# Reading an Antibody Interface on a BIG2 Domain

The target is BIG2 domain-containing protein, shown here as a sequence that may be one domain of it: MPDSIKTLKVGDTYDLNVVVEPSNQSKLLKYTTDQTNIVSINRDGQVTAEAQGIATVKATVGNMSDTITINVEA

The starting antibody Fv, numbered sequentially along each chain, with H: for heavy and L: for light: VH: EVQLVESGGGLVQPGGSLRLSCAASGYTFTDYQMHWVRQAPGKGLEWVGYNYPLSSNTNYNEKFKGRFTISSDKSKNTAYLQMNSLRAEDTAVYYCSRNGFGEGLDYWGQGTLVTVSS VL: DIQMTQSPSSLSASVGDRVTITCRASQAISFYLAWYQQKPGKAPKLLIYSIDDLQTGVPSRFSGSGSGTDFTLTISSLQPEDFATYYCQEESRGTFTFGQGTKVEIK

Co-folded model of the target and the binder:
């Protein structure tokens, strides 16, 4: 699973653009975070930077998942 | 097997202090937030706050901020709830429960009773 | 702060009945909404997370639905073991709020 870090400023949005193979399973995609005070994510995979800090976002399809670290600066 | 065991409850006088412990096992302690939730006798669930051992972040229900402190010790896989300036209305069963990645509080301890009485 | 209000506060139903419990948020919330079951003298048990996702080991007669401010837990055919108190709970901006609970009594 790739390690990645994305830096945002408070108020920024960022589209994760997760690709699911086979593509017909994209409806099963769920986004979660370990810190809802720092980021929020909608069902389309758009991240909103809510507060300064570091959060992990996890995209999950069934038993498969991948993560990205979001660093939010003021 | 995931297990959460609270300890440290008991009888305490108003104005007193008490530290609760939540010993965790069966999973990677730093991957999950540890929450404290209390329930007064005959009442509903009330969220107290959490500590996230990975980042040391701590958040509180504003009602308890200043009187209660939540922390953890990664070397002992243990979370703590320090309660100060206790009042009769703090009488409750205190649970710990873990939260991963916004998927709810999936494992709970059995609770420890705190009684604040003269 | 988001307030969560459950309705009804209590209900009585017969085995086999369809039971619905509602939870209303004081403002729109995301999809981080969960339902818990608690039996007397026991810790709560997670039933539903993310509005409609069934936790492992939970019977399929339990389901969740809703969006915005209005959410529902449904028990399609009430069983004797479903006598319990049910709580909704939301997470947003690093804080958690429980509804006040709904007691389900079996006639």
């Amino acid at each position: 699973m790739p390690d990645s870090i994305k830096t945002l400023k408070v108020g920024d949005t960022y589209d994760l653009n997760v690709v699911v193979e086979p593509s017909n399973q994209s409806k099963l995609l769920k986004y979660t975070t370990d810190q809802t005070n720092i980021v929020s994510i909608n069902r389309d995979g758009q991240v909103t930077a809510e507060a300064q800090g570091i959060a992990t976002v996890k995209a999950t399809v069934g038993n498969m998942s991948d993560t990205i670290t979001i660093n939010v600066e003021a | 097997e995931v297990q959460l065991v609270e300890s440290g409850g008991g009888l305490v006088q108003p104005g007193g202090s008490l530290r609760l412990s939540c010993a965790a096992s069966g999973y990677t302690f730093t991957d999950y937030q540890m929450h404290w939730v209390r329930q007064a006798p005959g009442k509903g669930l009330e969220w107290v706050g959490y500590n996230y051992p990975l980042s040391s972040n701590t958040n509180y229900n504003e009602k308890f901020k200043g009187r209660f402190t939540i922390s953890s010790d990664k070397s002992k896989n243990t979370a703590y709830l320090q309660m100060n300036s206790l009042r009769a209305e703090d009488t409750a069963v205190y649970y710990c429960s873990r939260n991963g990645f916004g998927e709810g509080l999936d494992y709970w301890g059995q609770g420890t009773l705190v009684t604040v009485s003269s | 702060d988001i307030q969560m209000t459950q309705s009804p506060s209590s209900l009585s139903a017969s085995v086999g009945d369809r039971v619905t419990i509602t939870c209303r948020a004081s403002q729109a919330i995301s999809f981080y909404l969960a339902w818990y079951q608690q039996k007397p003298g026991k810790a709560p048990k997670l039933l539903i997370y993310s509005i409609d996702d069934l936790q492992t080991g939970v019977p399929s007669r339990f389901s969740g639905s809703g969006s915005g401010t209005d959410f529902t837990l449904t028990i399609s055919s009430l069983q004797p073991e479903d006598f319990a108190t049910y709580y909704c709970q939301e997470e947003s901006r690093g804080t958690f709020t429980f509804g006040q609970g709904t007691k389900v009594e079996i006639k």

Every structure and every effect described here is computed by a structural model, not measured; treat them all as likely but unverified.

## CDR-L1 and the tip of CDR-H3

Q: In the template, L:Phe31 in CDR-L1 packs against target Arg43. The first variant carries L:F31Y, which keeps the aromatic ring and adds a hydroxyl. Does the extra polar group change anything?

A: Predicted binding is about the same, so the template stays as it was. L:Tyr31 now packs on target Lys30, Tyr31 and Arg43, and its side chain hydrogen-bonds to the backbone of target Tyr31. The ring is probably what matters most here, since both residues have one; the contacts don't explain why the added ones bring no predicted gain.

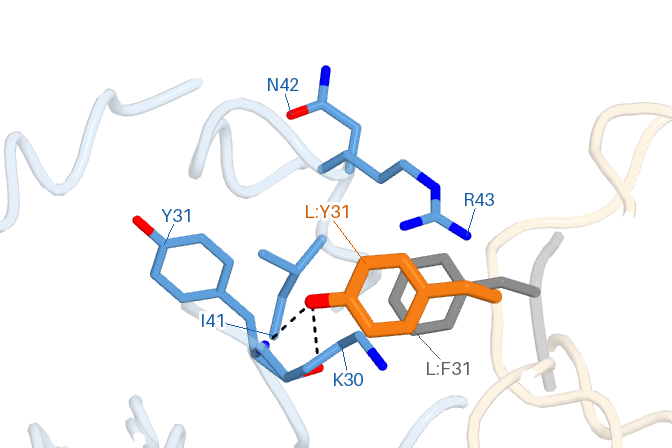
Close-up of L:F31Y, with the old side chain in gray, the new one in orange and target residues Lys30, Tyr31, Ile41, Asn42 and Arg43 in blue. The close-ups each come from a single predicted structure, whose polar contacts are dashed; the text follows the consensus of the predictions, so the two can differ.

Q: H:Phe101 sits in CDR-H3. Its side chain packs across target Thr32, Thr33, Asp34, Thr56 and Lys58, and its backbone hydrogen-bonds to Thr32. The next variant is H:F101E, placing a negative charge near a lysine. What happens to binding?

A: This is a predicted loss, and the template is kept. The model does not settle on a reliable placement for the variant, so no new contacts can be read. A likely reason is that glutamate gives up the broad, greasy ring that covered several target residues, and being near Lys58 does not make up for it.

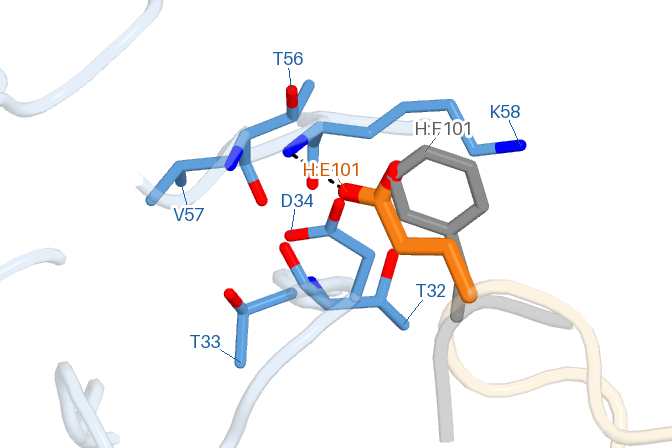
Close-up of H:F101E beside target residues Thr32, Thr33, Asp34, Thr56, Val57 and Lys58.

## CDR-L3, then CDR-H3 with its neighbors

Q: Two adjacent CDR-L3 residues change together in L:R93H/G94H. L:Arg93 forms a salt bridge with target Glu50, while the backbone of L:Gly94 hydrogen-bonds to target Thr36. Can a pair of histidines take over?

A: The variant is predicted to bind much more weakly, and the template does not change. Its binding pose is too uncertain to give contacts. Histidine is mostly uncharged at neutral pH and far bulkier than glycine, so both the charge pairing and the tight fit may suffer, but the two effects cannot be separated here.

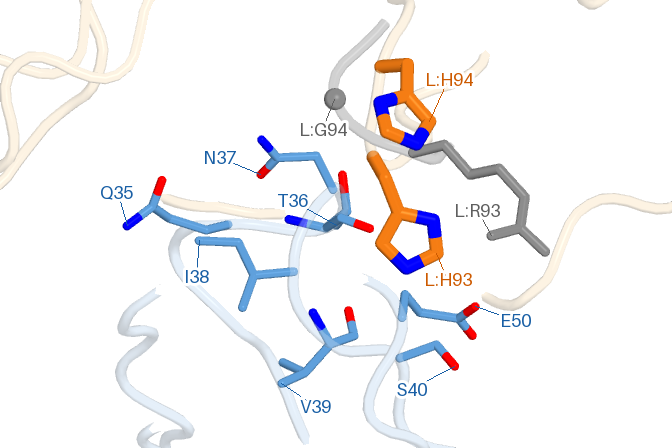
Close-up of L:R93H/G94H, laid onto the earlier design's pose, with target residues Gln35, Thr36, Asn37, Ile38, Val39, Ser40 and Glu50.

Q: Now three substitutions arrive at once: H:F101H/E103S and L:F31Q. H:Phe101 has the broad packing already described, H:Glu103 makes only slight contact with target Thr32, and L:Phe31 packs on target Arg43. Is the interface still held?

A: Predicted binding is weaker, and the template carries on unaltered. Again the model offers no dependable arrangement to inspect. Both phenylalanines give way to more polar side chains, which probably costs nonpolar contact, although the share owed to each substitution is unknown.

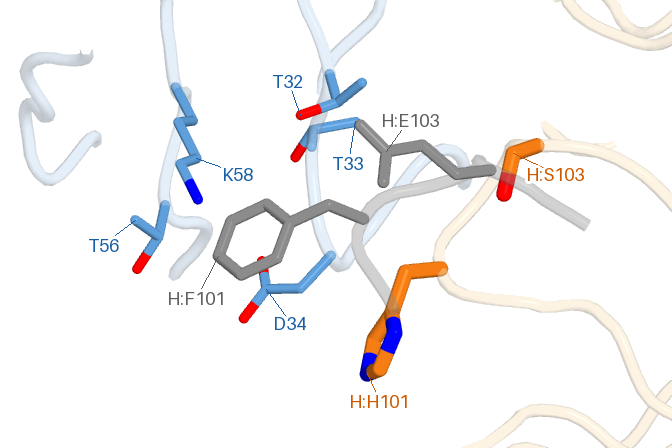
Close-up of H:F101H/E103S with target residues Thr32, Thr33, Asp34, Thr56 and Lys58.

Q: What if the ring at H:Phe101 is simply cut back? The variant is H:F101A with L:S92N. L:Ser92, in CDR-L3, only grazes target Thr36.

A: A large predicted loss follows, so the template is retained. The contacts of the variant cannot be trusted enough to describe. Alanine removes nearly all the bulk that covered the target's threonines and Lys58, which is a plausible cause, though L:S92N was changed at the same time.

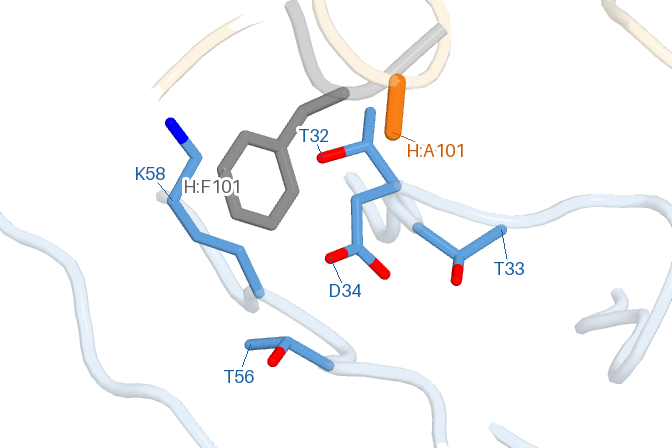
Close-up of H:F101A, laid onto the earlier design's pose, with target residues Thr32, Thr33, Asp34, Thr56 and Lys58.

Q: Perhaps a greasy side chain without a ring is enough. The variant H:Y52V/F101L tests this at two places. H:Tyr52, in CDR-H2, hydrogen-bonds to target Asp34 and packs on Asp34 and Gln35; H:Phe101 is as before.

A: The pair is predicted to be harmful, and the template stands. No firm pose emerges for either new residue. Valine cannot supply a side-chain hydrogen bond, and neither replacement is aromatic, so losses at both sites are possible; this variant does not tell them apart.

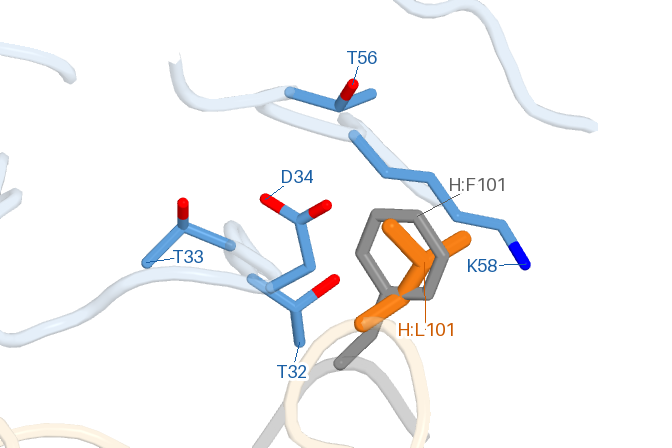
Close-up of H:F101L with target residues Thr32, Thr33, Asp34, Thr56 and Lys58.

## CDR-H2 and the far end of CDR-L3

Q: H:Leu54 in CDR-H2 lies at the margin, in only slight contact with target Asp34. The substitution H:L54K swaps a greasy side chain for a positively charged one. Does so light a contact matter?

A: It does in the model: this is a predicted gain, and H:L54K becomes part of the template. H:Lys54 still touches Asp34 only lightly, while L:Ser30 gains a side-chain hydrogen bond to the backbone of target Ile41. Attraction between lysine and the nearby aspartate may help, though no salt bridge is seen.

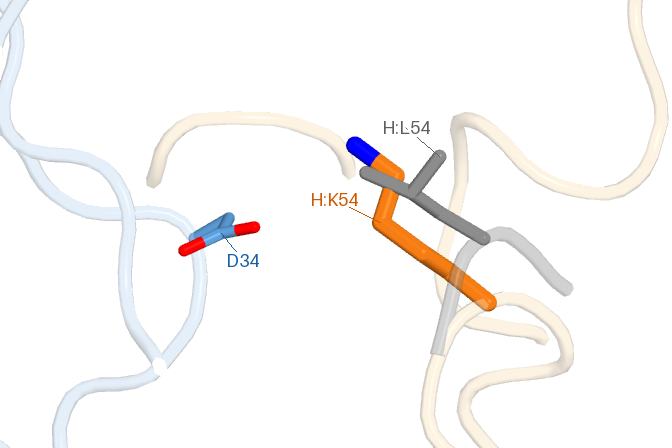
Close-up of H:L54K with target residue Asp34.

Q: L:Thr95 in CDR-L3 has no steady contact with the target. The next variant, L:T95L, makes it larger and greasier. Would you expect an effect?

A: The substitution is predicted to be harmless, with binding about level, and it is not carried forward. L:Leu95 also finds no steady target contact. The hydrogen bond from L:Ser30 to Ile41 disappears, yet predicted binding hardly moves. A residue this detached from the target probably has little direct say.

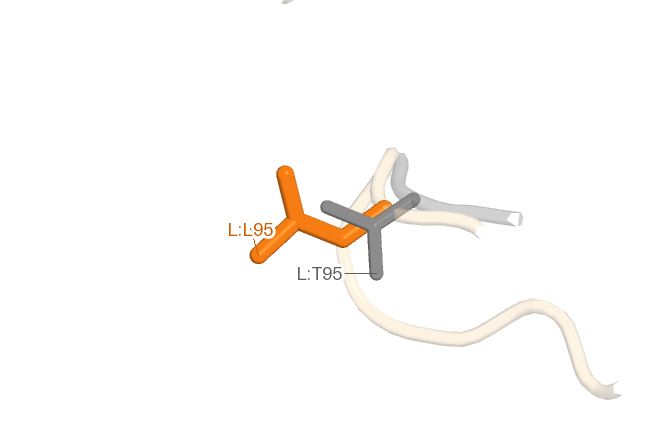
Close-up of L:T95L, where no target residue is close enough to be drawn.

Q: The variant H:N57T with L:E91N/T95P touches both chains. H:Asn57 in CDR-H2 hydrogen-bonds to target Gln35; L:Glu91 in CDR-L3 hydrogen-bonds to and packs on target Thr36; L:Thr95 makes no steady contact. How well does the combination hold up?

A: Predicted binding is much weaker, leaving the template in place. The model gives no trustworthy contacts for the three new residues. Asparagine is shorter than glutamate and uncharged, so the Thr36 contact may be one casualty, but nothing here isolates it from the other two substitutions.

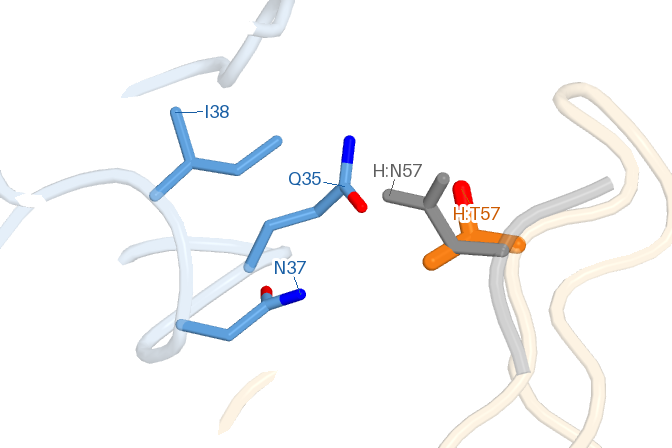
Close-up of H:N57T, laid onto the earlier design's pose, with target residues Gln35, Asn37 and Ile38.

Q: H:Y52K stands alone. The tyrosine hydrogen-bonds to target Asp34 and packs on Asp34 and Gln35; lysine would bring a positive charge to the same aspartate. Is that a fair trade?

A: Not according to the model, which gives a large predicted loss; the template is unchanged. The variant's pose is too unsure to show what lysine does. The result suggests that charge alone does not replace tyrosine's combination of an aromatic ring and a polar hydroxyl.

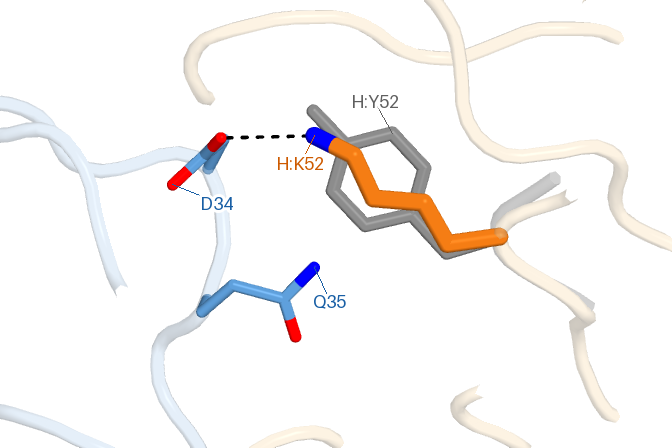
Close-up of H:Y52K with target residues Asp34 and Gln35.

## CDR-L1 and CDR-L2, then back to the heavy chain

Q: The next variant is H:S55T with L:F31M/D53A. H:Ser55 skims target Gln35. L:Phe31 in the current template packs on target Lys30, Tyr31 and Arg43, and L:Asp53 in CDR-L2 forms a salt bridge with Lys30. What does the sum come to?

A: It is predicted to bind more weakly, and the template remains. L:Met31 keeps only the packing on Arg43, and L:Ala53 has no steady target contact. Backbone hydrogen bonds appear from H:Gly102 to Thr33 and from L:Arg93 to Thr36, while those of L:Tyr32 to Thr33 and L:Ser50 to Lys30 vanish. Losing the negative charge opposite Lys30 is a likely contributor, not a proven one.

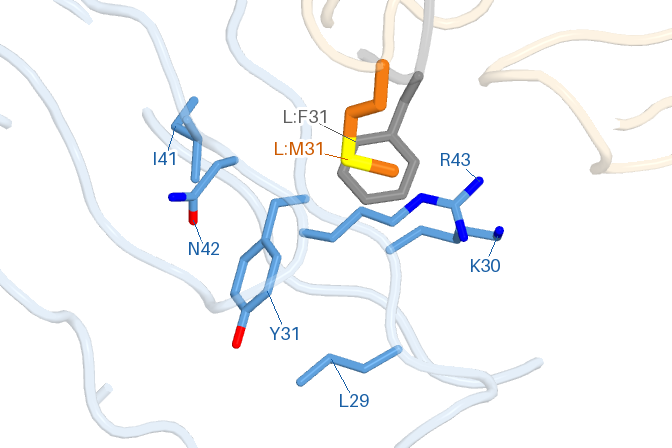
Close-up of L:F31M with target residues Leu29, Lys30, Tyr31, Ile41, Asn42 and Arg43.

Q: H:Gly102, beside H:Phe101 in CDR-H3, makes slight contact with target Thr33. The variant H:G102T gives this position a side chain. Does it find a use?

A: Predicted binding is essentially level, so the template keeps its glycine. Yet H:Thr102 packs on Thr33 and hydrogen-bonds to its backbone through both its own backbone and its side chain. L:Tyr32 loses its hydrogen bond to the Thr33 backbone, which may offset the new contacts.

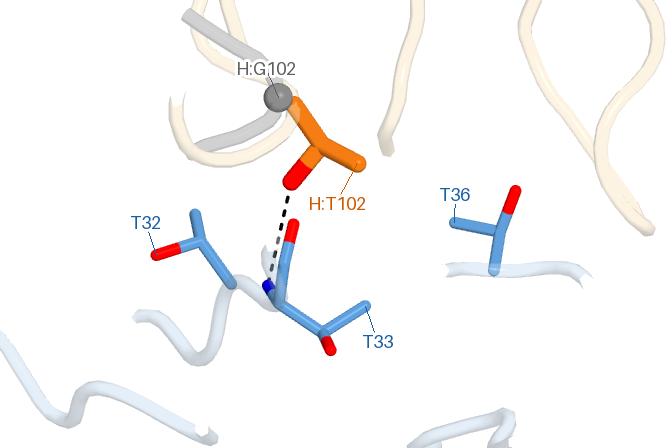
Close-up of H:G102T with target residues Thr32, Thr33 and Thr36.

Q: Three light-chain substitutions come together in L:F31Y/S50L/R93K. L:Phe31 packs on target Lys30, Tyr31 and Arg43; the backbone of L:Ser50, in CDR-L2, hydrogen-bonds to Lys30; L:Arg93 forms its salt bridge with Glu50. What is the balance?

A: The variant is predicted to bind more tightly and becomes the template. L:Tyr31 keeps the ring packing and adds a hydrogen bond to the Tyr31 backbone. L:Leu50 keeps its backbone hydrogen bond and now packs on Lys30 and Thr32, while L:Lys93 sits only lightly near Thr36, Asn37 and Glu50. Leucine's added nonpolar surface may help, but the gain belongs to the set.

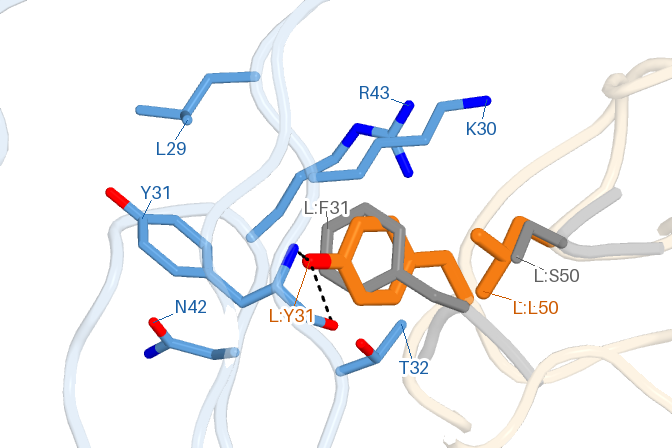
Close-up of L:F31Y/S50L with target residues Leu29, Lys30, Tyr31, Thr32, Asn42 and Arg43.

Q: H:G102T returns on this new template, joined by L:I51V. H:Gly102 still only brushes target Thr33, and L:Ile51 in CDR-L2 is in slight contact with Arg43. Does the new setting matter?

A: Predicted binding is stronger, and both substitutions enter the template. H:Thr102 again packs on Thr33 and hydrogen-bonds to its backbone, while L:Val51 has no steady contact. The backbone hydrogen bond from H:Phe101 to Thr32 is lost, as is the packing of L:Asp53 on Lys30. Threonine's polar side chain may contribute, but the companion substitution and the changed template both cloud the credit.

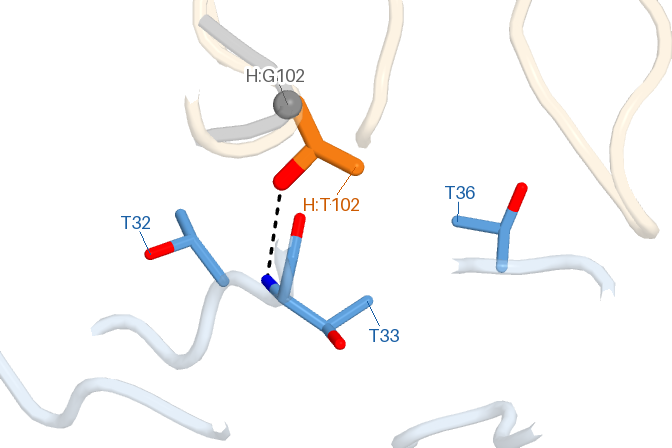
Close-up of H:G102T on the newer template, with target residues Thr32, Thr33 and Thr36.

Q: The variant H:N57S/N99D trims one CDR-H2 residue and charges one in CDR-H3. H:Asn57 hydrogen-bonds to target Gln35; H:Asn99 has no steady target contact. Will either be missed?

A: The pair is predicted to be harmless, with no clear change, and the template is not updated. H:Ser57 keeps the hydrogen bond to Gln35, and H:Asp99 still has no steady contact. A small polar side chain seems sufficient at position 57.

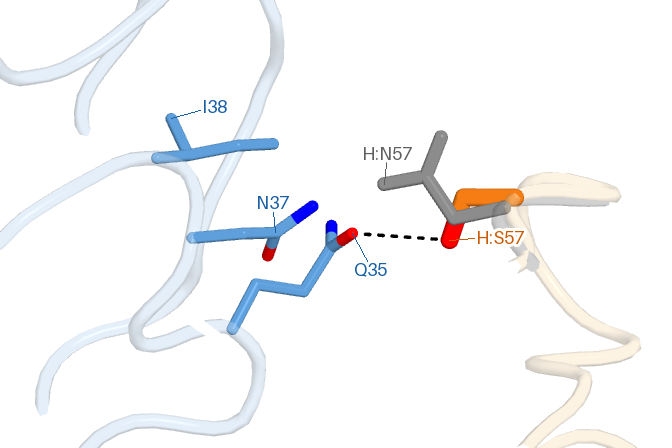
Close-up of H:N57S with target residues Gln35, Asn37 and Ile38.

The best design overall is therefore the template formed by H:L54K/G102T and L:F31Y/S50L/I51V/R93K, a large predicted gain over the start, with moderate confidence in its modelled interface: VH: EVQLVESGGGLVQPGGSLRLSCAASGYTFTDYQMHWVRQAPGKGLEWVGYNYPKSSNTNYNEKFKGRFTISSDKSKNTAYLQMNSLRAEDTAVYYCSRNGFTEGLDYWGQGTLVTVSS VL: DIQMTQSPSSLSASVGDRVTITCRASQAISYYLAWYQQKPGKAPKLLIYLVDDLQTGVPSRFSGSGSGTDFTLTISSLQPEDFATYYCQEESKGTFTFGQGTKVEIK

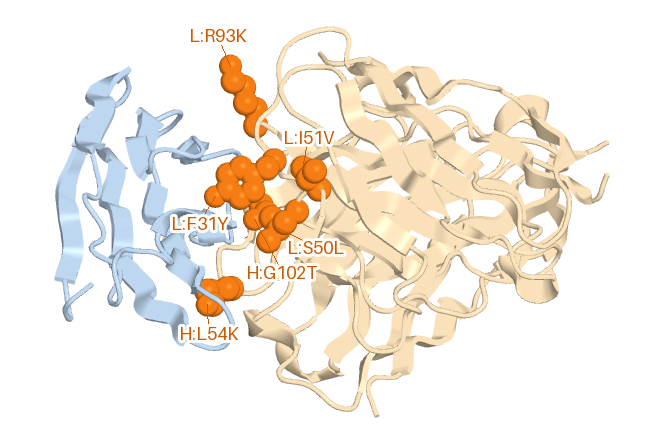
The whole final complex, with the target in pale blue, the binder in pale orange and the side chains that differ from the start as orange spheres.

## What this target wants from a binder

The predictions favor a broad aromatic residue at H:101, over the target's threonines and Lys58. Glutamate alone is predicted to be harmful there, and histidine, alanine and leucine all appear in weaker variants, though always with company. At H:52 they favor tyrosine, facing Asp34 and Gln35; lysine fails there on its own. Lysine does suit the neighboring edge at H:54.

Around Lys30, the model favors acidic side chains at L:52 and L:53, both in salt bridges in the final design, with an aromatic residue at L:31 and possibly a greasy one at L:50. Removing the acid at L:53 is best avoided, although that evidence comes from a combined variant.

Near Thr36, keeping L:Glu91 and L:Gly94 is the cautious choice, since both were changed only within much weaker combinations. The L:Arg93 salt bridge seems dispensable: lysine is tolerated there within an improved set. At H:57, asparagine or serine can reach Gln35. Threonine at H:102 adds contacts to Thr33, but its predicted benefit appears only alongside other changes. Positions without steady target contact, such as L:95, offer little to gain.